A surface that mixes exposed hydrophobic groups with charged ones sets a binder two tasks: to cover the first and to leave the second paired or hydrated. The site on this DUF559 domain-containing protein was such a surface, built mostly from helices. All structures here were modeled, and every effect on binding is a prediction, not a measurement.

Target sequence: MTTFKEDQRRNSQPVARSRVPPKFKKPVSKGEQMLCSQLDIMKIGYEQEFRFNPDRRWKADFRIEGYQILVEVEGGAFCNGRHTRGQGYTDDCEKYSTAAAMGWTVIRGTTNQVKEGLVLKWIELAMERAKVA

Starting minibinder, 94 residues: DELEEIPEAVEALAEALVADENGPYAVEILPDGTLATIRPENRRQLRSVERQFRRHGLRLESSFARRRGDEIRILALLRMPSGNEKWVLIILPQ

Predicted structure:
């Protein structure tokens, strides 16, 4: 049976900062769902679909609440798609380099790395570094 | 936020853990009905938790551990009999 958590997007989240279109399909990857569950369990606050640059339409999958930390969970390789062709790769380089230059810590991981706990480990490391810096 | 119904398998597991002769365990359930936290006090109780998972048809799909102060925190991904997966937190003292 599908969990009620996966169905809880039932009423759309009219978030004040970002508009979540209610009737459009919005791909929430398994990796993103897993990370949400992990963050919730560890009581780490976060925002989803966070816009880190007001001059661009870029959104990060997660922003860790209270920190300059962005997290991207890559749902899968596009072996014959954008990530293996120059323009999609170039666009990603620009996005993540811009975030880094703006002072964001950018954490990127695959669904398997979320499942293995590496992404959560990197998030916690970044949070700990921010506390002692 | 609406309260979600607790899945029958999670509720049965929580009741079994409370009634376990090696317990009782501290068990926390999140508002979305996910069994979030189980606090075994020692390895015997940890083995009992693992046995109760199997007894209720929960399969351990993945797990990893994080040290936090004087605790070991184990995040475990359980596959329920329905096929759904849920993360739980097992907190074990050092």
């Amino acid at each position: 049976m599908t969990t009620f958590k996966e169905d809880q997007r039932r009423n759309s989240q009219p978030v004040a900062r970002s508009r979540v279109p209610p009737k459009f399909k919005k791909p929430v990857s398994k990796g993103e769902q897993m990370l949400c569950s992990q963050l919730d369990i560890m009581k780490i606050g976060y925002e989803q679909e966070f816009r880190f640059n007001p001059d661009r339409r870029w959104k990060a999958d997660f922003r860790i609440e209270g920190y300059q930390i962005l997290v991207e969970v890559e749902g899968g390789a596009f072996c014959n798609g954008r990530h293996t062709r120059g323009q999609g790769y170039t666009d990603d380089c620009e996005k993540y380099s811009t975030a880094a230059a703006m002072g964001w810590t950018v954490i990127r991981g695959t669904t398997n790395q979320v499942k293995e706990g590496l992404v959560l480990k990197w998030i916690e490391l970044a949070m700990e570094r921010a506390k002692v810096a | 936020d609406e309260l979600e119904e607790i899945p029958e398998a999670v509720e049965a597991l929580a009741e079994a853990l409370v009634a376990d002769e090696n317990g009782p365990y501290a068990v926390e359930i999140l508002p979305d009905g996910t069994l979030a936290t189980i606090r075994p006090e020692n390895r015997r109780q940890l083995r009992s938790v693992e046995r109760q998972f199997r007894r209720h048809g929960l399969r351990l799909e993945s797990s990893f551990a994080r040290r936090r102060g004087d605790e070991i925190r184990i995040l475990a991904l359980l596959r329920m009999p329905s096929g759904n997966e849920k993360w739980v937190l097992i907190i074990l003292p050092q």

The binder presented a β-sheet to the target. Strand 3 carried S62, F64, R66 and R68, strand 4 carried R73, L75 and L77, and strand 5 carried E85, W87 and L89. Each variant was compared with its parent, the best design up to that point.

## Variant 1: F64H

F64H, on strand 3, came out far behind in the prediction. The phenylalanine had rested against target Q38, E116, G117 and L120. Histidine is smaller and more polar, so it probably covered this patch poorly, although the variant could not be placed reliably enough to read its contacts.

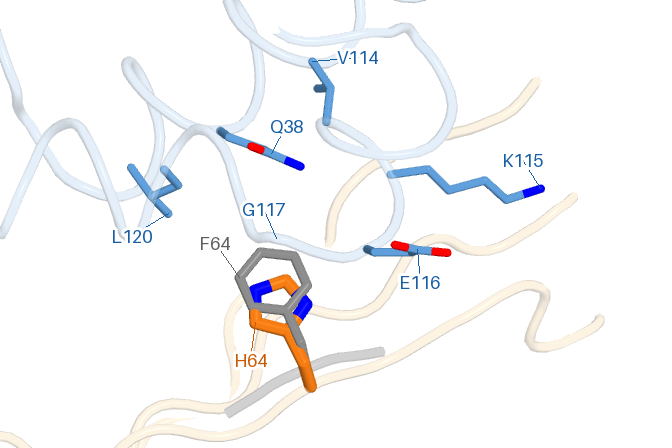
F64H laid onto the parent's pose near target Q38, V114, K115, E116, G117 and L120, with the old side chain gray, the new one orange and target residues blue. Dashes in these pictures mark polar contacts in a single prediction; only those that persist from model to model count as bonds in the text.

## Variant 2: R73W and W87Y

R73W on strand 4 and W87Y on strand 5 were together expected to enhance affinity. W73 reached target I41 as well as M42, which the arginine had already touched. Y87 kept the tryptophan's contacts with target M34, S37 and Q38, traded K115 for I41, and added a hydrogen bond to Q38. Neither change could be credited alone, and both were carried forward.

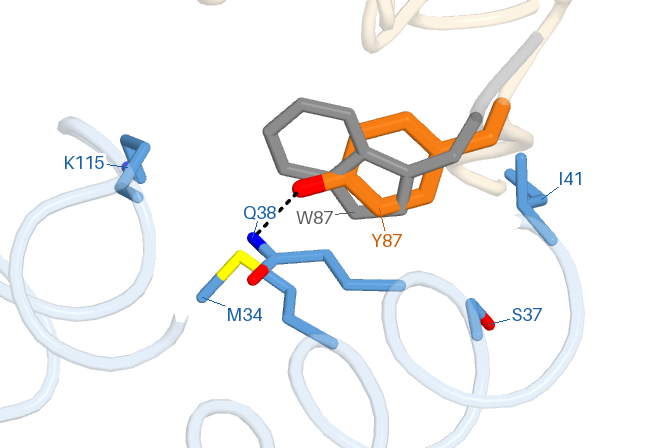
W87Y with target M34, S37, Q38, I41 and K115.

## Variant 3: Y87H

Y87H was inferior by the score. The histidine hydrogen-bonded to target S37 and Q38 but no longer reached I41, and binder R66 slipped off target M42. An added hydrogen bond need not pay for lost packing, since polar groups must give up water to form it.

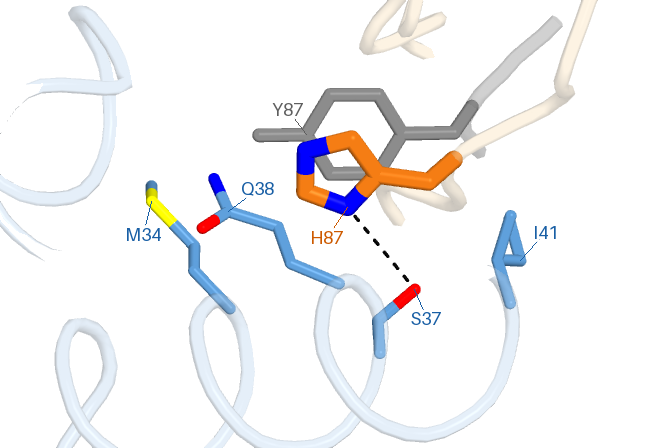
Y87H with target M34, S37, Q38 and I41.

## Variant 4: L75F and L77V

The strand 4 pair L75F and L77V was predicted to destabilize the complex. F75 added target M42 to the leucine's Q38 and I41, and V77 lay against target M34 and K115. The binder shifted, gaining salt bridges to target K115 but losing packing by its own S62 and R66. Local gains may have cost it the fit of strand 3.

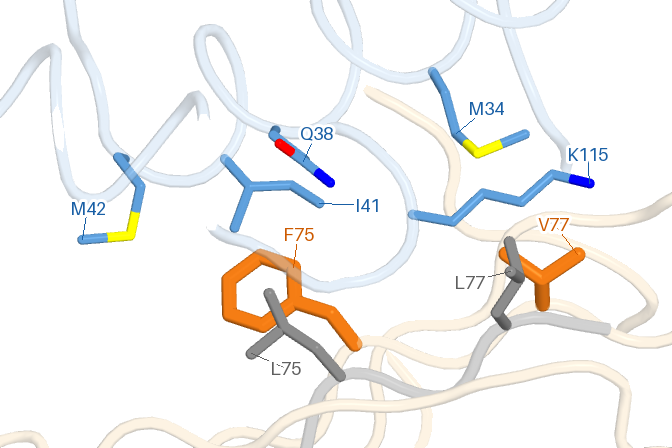
L75F and L77V with target M34, Q38, I41, M42 and K115, the parent laid onto the new pose.

## Variant 5: W73E

W73E came out ahead in the prediction and became the parent. The tryptophan had covered target I41 and M42, whereas glutamate only grazed M42. In the adjusted pose, however, binder E28 and R68 formed salt bridges with target K43 and E124, respectively, and Y87 gained a backbone hydrogen bond to target S37. Removing the bulky ring plausibly let the sheet settle better.

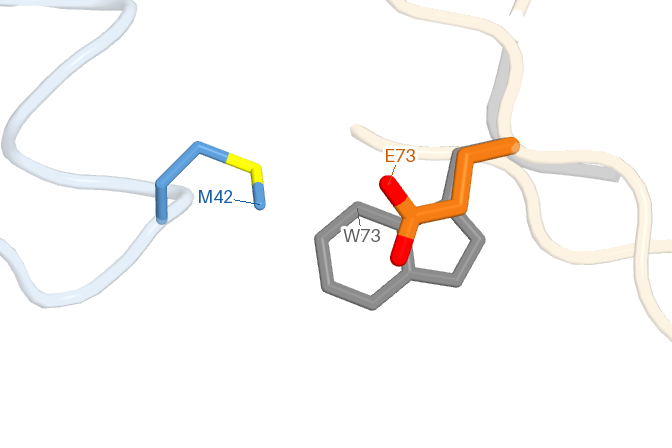
W73E beside target M42, with the parent laid onto the new pose.

## Variant 6: Y87W

Restoring tryptophan with Y87W was expected to reduce affinity. The larger ring added contact with target K115 and kept M34, S37 and Q38, but the hydrogen bond to Q38 disappeared. This single change suggested that tyrosine's combination of ring and hydroxyl was worth more than extra surface.

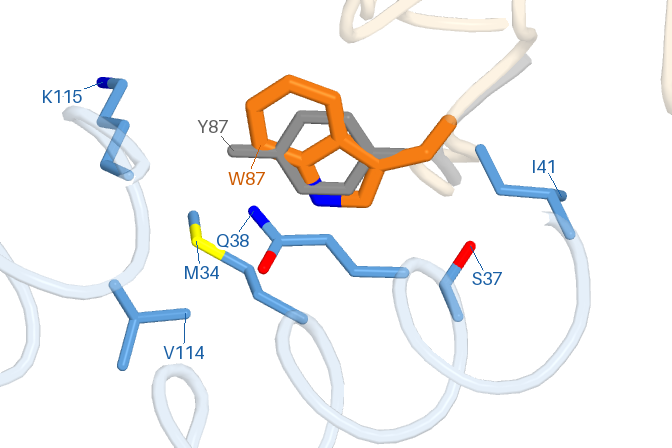
Y87W with target M34, S37, Q38, I41, V114 and K115.

## Variant 7: F64D

F64D was far inferior by the score. Where phenylalanine had lain against target Q38, E116 and G117, aspartate only brushed the last two, and binder S62, L75 and Y87 also lost packing. A short carboxylate is costly to dehydrate and was probably repelled by target E116.

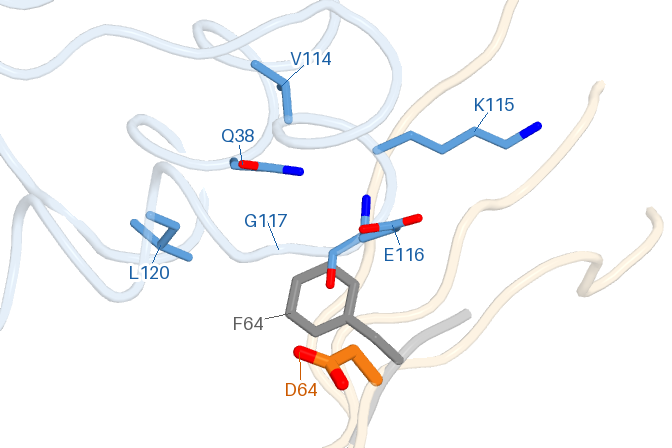
F64D with target Q38, V114, K115, E116, G117 and L120.

## Variant 8: P31Y

P31Y, in a binder loop, fell behind the parent in the prediction. Neither residue held a steady contact with the target, though the pose moved and binder L89 replaced L75 against target I41. Proline restricts the backbone, so its loss may have loosened the loop.

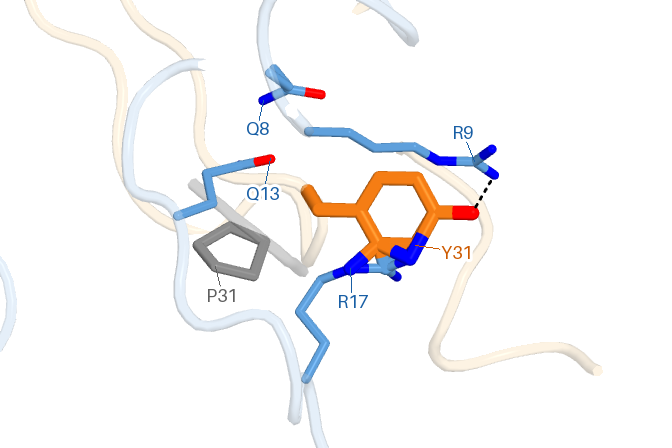
P31Y with target Q8, R9, Q13 and R17, the parent laid onto the new pose.

## Variant 9: P31G and A36V

Combining P31G with A36V on strand 2 was predicted to destabilize the complex. Binder position 31 still lacked a steady partner, the faint contact of A36 with target I41 vanished, and the binder adopted a different pose. This fitted a structural role for the proline, but the two changes could not be separated.

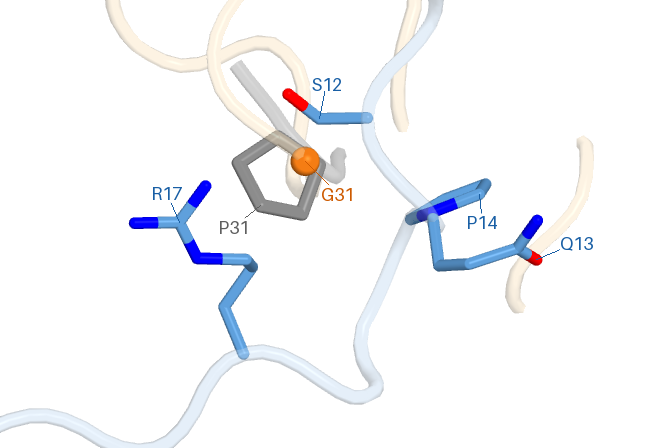
P31G with target S12, Q13, P14 and R17, the parent laid onto the new pose.

## Variant 10: E28V

With E28V on strand 1, affinity was expected to fall. Valine could not replace the glutamate's salt bridge to target K43, and binder E85 also lost its pairing with target K30. Binder L89 gained contact with target I41, apparently too little compensation.

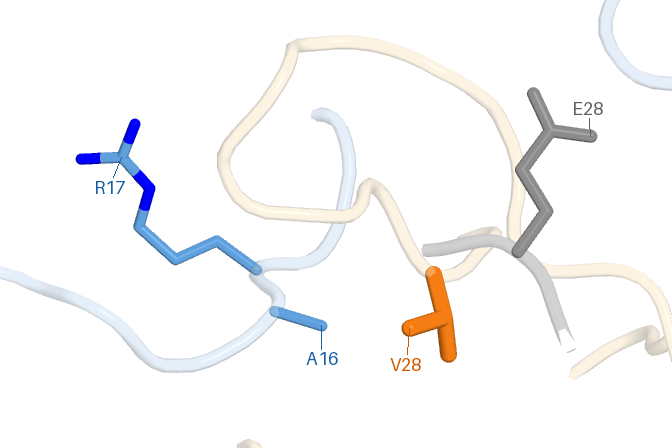
E28V with target A16 and R17, the parent laid onto the new pose.

## Variant 11: R68K and L77V

R68K on strand 3, together with L77V, came out far behind in the prediction. Lysine kept the charge but hardly reached target E124, the arginine's salt-bridge partner, perhaps because it is shorter. V77 lost the leucine's light touch on target M34, and binder S62 and L75 lost packing. Either change could have contributed.

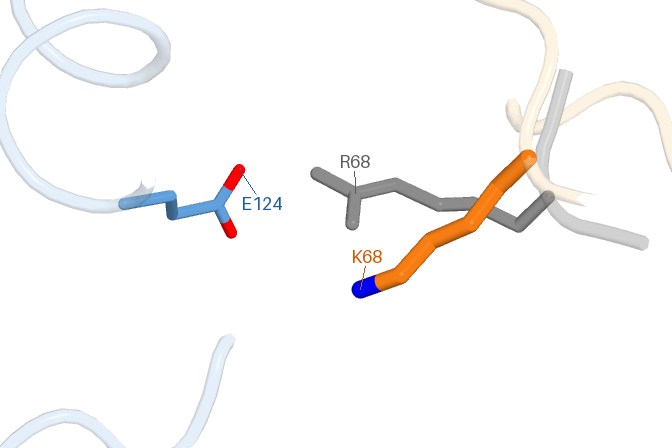
R68K beside target E124.

## Variant 12: K86H

K86H, on strand 5, was about level with the parent by the score and was not kept. Both side chains only skimmed target S37. Neighbors along a strand point in opposite directions, so position 86 probably faced away from the surface that binder Y87 engaged.

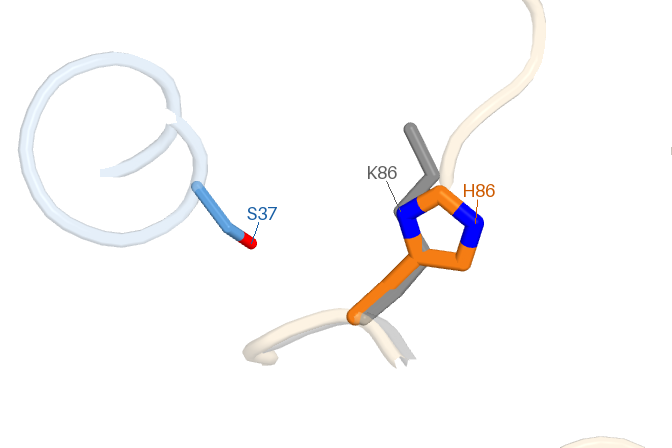
K86H near target S37, with the parent laid onto the new pose.

## Variant 13: E28W

E28W was predicted to destabilize the complex greatly. The salt bridge to target K43 was lost, tryptophan found no lasting partner, and binder Y87 lost its backbone hydrogen bond to target S37. As with valine, new packing elsewhere did not seem to make up for the missing charge.

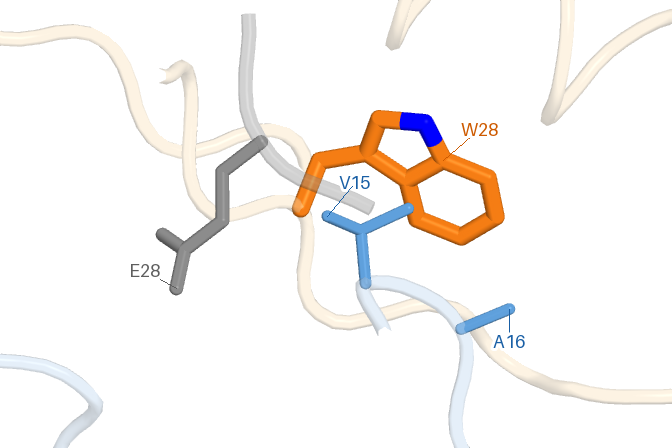
E28W with target V15 and A16, the parent laid onto the new pose.

## Variant 14: P40V

P40V, on strand 2, was superior by the score and was carried forward. Neither residue steadily touched the target, so contacts did not explain the gain. Valine suits β-strands, whereas proline lacks the backbone NH used in strand pairing, so a more regular sheet was one possibility.

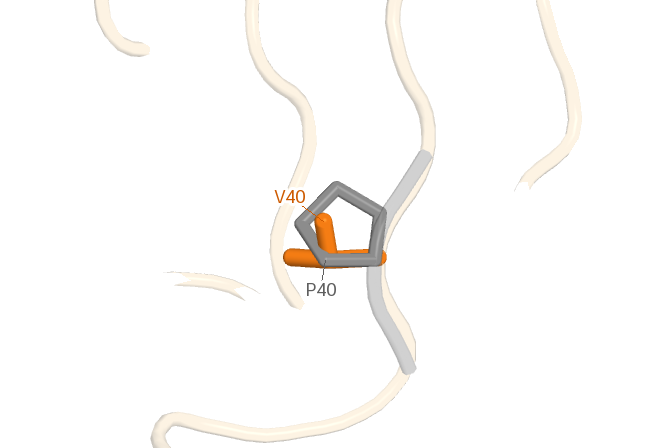
P40V, with no target residue close enough to be drawn.

## Variant 15: L89E

L89E, on strand 5, was expected to reduce affinity. In this parent the leucine lay against target M42, while the glutamate sat against I41. Placing a charge beside these hydrophobic residues probably cost more than was recovered through new contacts by binder F64, R66 and E73.

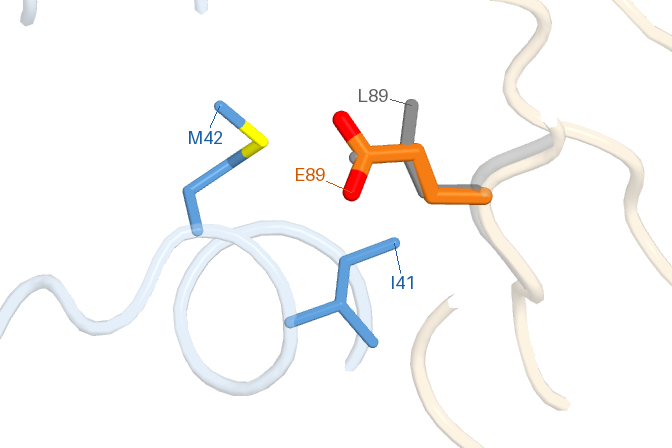
L89E with target I41 and M42, the parent laid onto the new pose.

## Variant 16: E8I and Y87W

E8I in helix 1, paired with Y87W, proved far inferior by the score. Binder position 8 had no steady target contact before or after. W87 again reached target K115 while giving up the hydrogen bond to Q38, and binder L75 also left that glutamine. The drop exceeded that for Y87W alone, but the parent differed too, leaving the share of E8I uncertain.

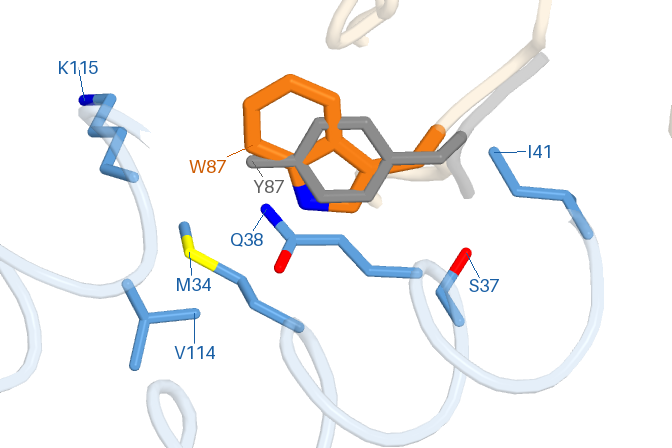
Y87W with target M34, S37, Q38, I41, V114 and K115.

## Variant 17: E28D

E28D left predicted affinity essentially unchanged, and the parent kept its glutamate. The shorter aspartate still formed the salt bridge to target K43. Set beside valine and tryptophan, it suggested that negative charge mattered here more than exact length.

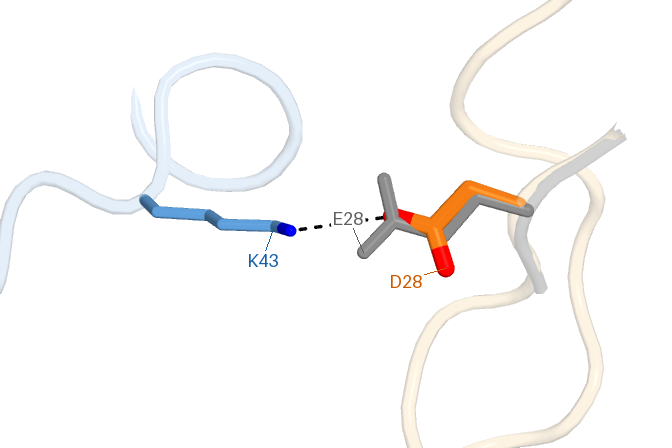
E28D beside target K43, with the parent laid onto the new pose.

## Variant 18: R66A and L77Y

The prediction put R66A on strand 3, combined with L77Y, far behind the parent. Alanine removed the salt bridge from position 66 to target E124. Y77 pressed against target M34, which leucine had only grazed, and hydrogen-bonded to K30. The lost charge pair may have outweighed these gains, though neither change was tested alone.

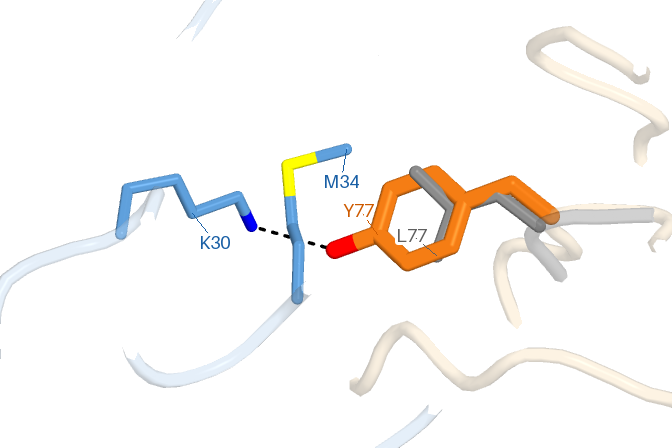
L77Y with target K30 and M34.

## Variant 19: F64D

F64D, now in the parent carrying V40, was expected to reduce affinity sharply. Of the ring's contacts with target Q38, E116 and G117, only a trace with E116 remained. Binder L77 and Y87 picked up target K115, but S62 and L75 again lost packing, suggesting that the phenylalanine helped seat its neighbors.

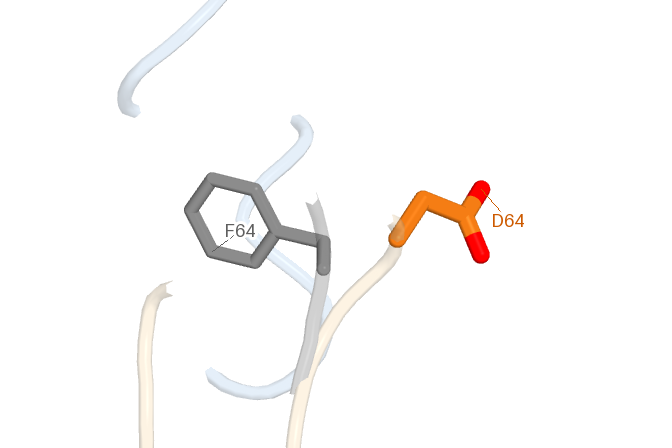
F64D with the parent laid onto the new pose and no target residue close enough to be drawn.

## The best design and what the target favored

Variant 14 ranked highest, differing from the start by P40V, R73E and W87Y. It came out far ahead of the starting design in the prediction, and its interface was modeled with confidence.

Final sequence: DELEEIPEAVEALAEALVADENGPYAVEILPDGTLATIRVENRRQLRSVERQFRRHGLRLESSFARRRGDEIEILALLRMPSGNEKYVLIILPQ

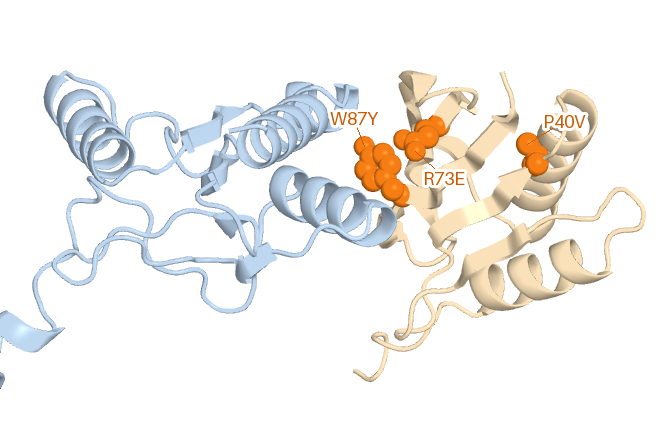
The whole final complex, with the target pale blue, the binder pale orange and the side chains that differ from the start as orange spheres.

The predictions favored a sheet with two aromatic anchors. Binder position 64 did best with a nonpolar phenyl ring over target Q38, E116 and G117, and histidine or aspartate there was heavily penalized. At position 87, tyrosine both packed along target M34, S37 and Q38 and hydrogen-bonded to Q38, outranking histidine and tryptophan. Binder L75 and L89 between them covered target I41 and M42, while S62 lay against target K115.

Around this center, the predictions favored complementary charges: an acid of either length at binder position 28 for target K43, and arginines at 66 and 68 for target E124, although the evidence for the arginines came from paired changes. Binder E85 also paired with target K30. Away from the interface, the favored choices were proline at loop position 31 and valine at strand position 40. The changes to avoid were polar replacements for F64, a hydrophobic residue at 28, an acid at 89, and tryptophan in place of E73 or Y87, where extra contact did not mean a better predicted complex.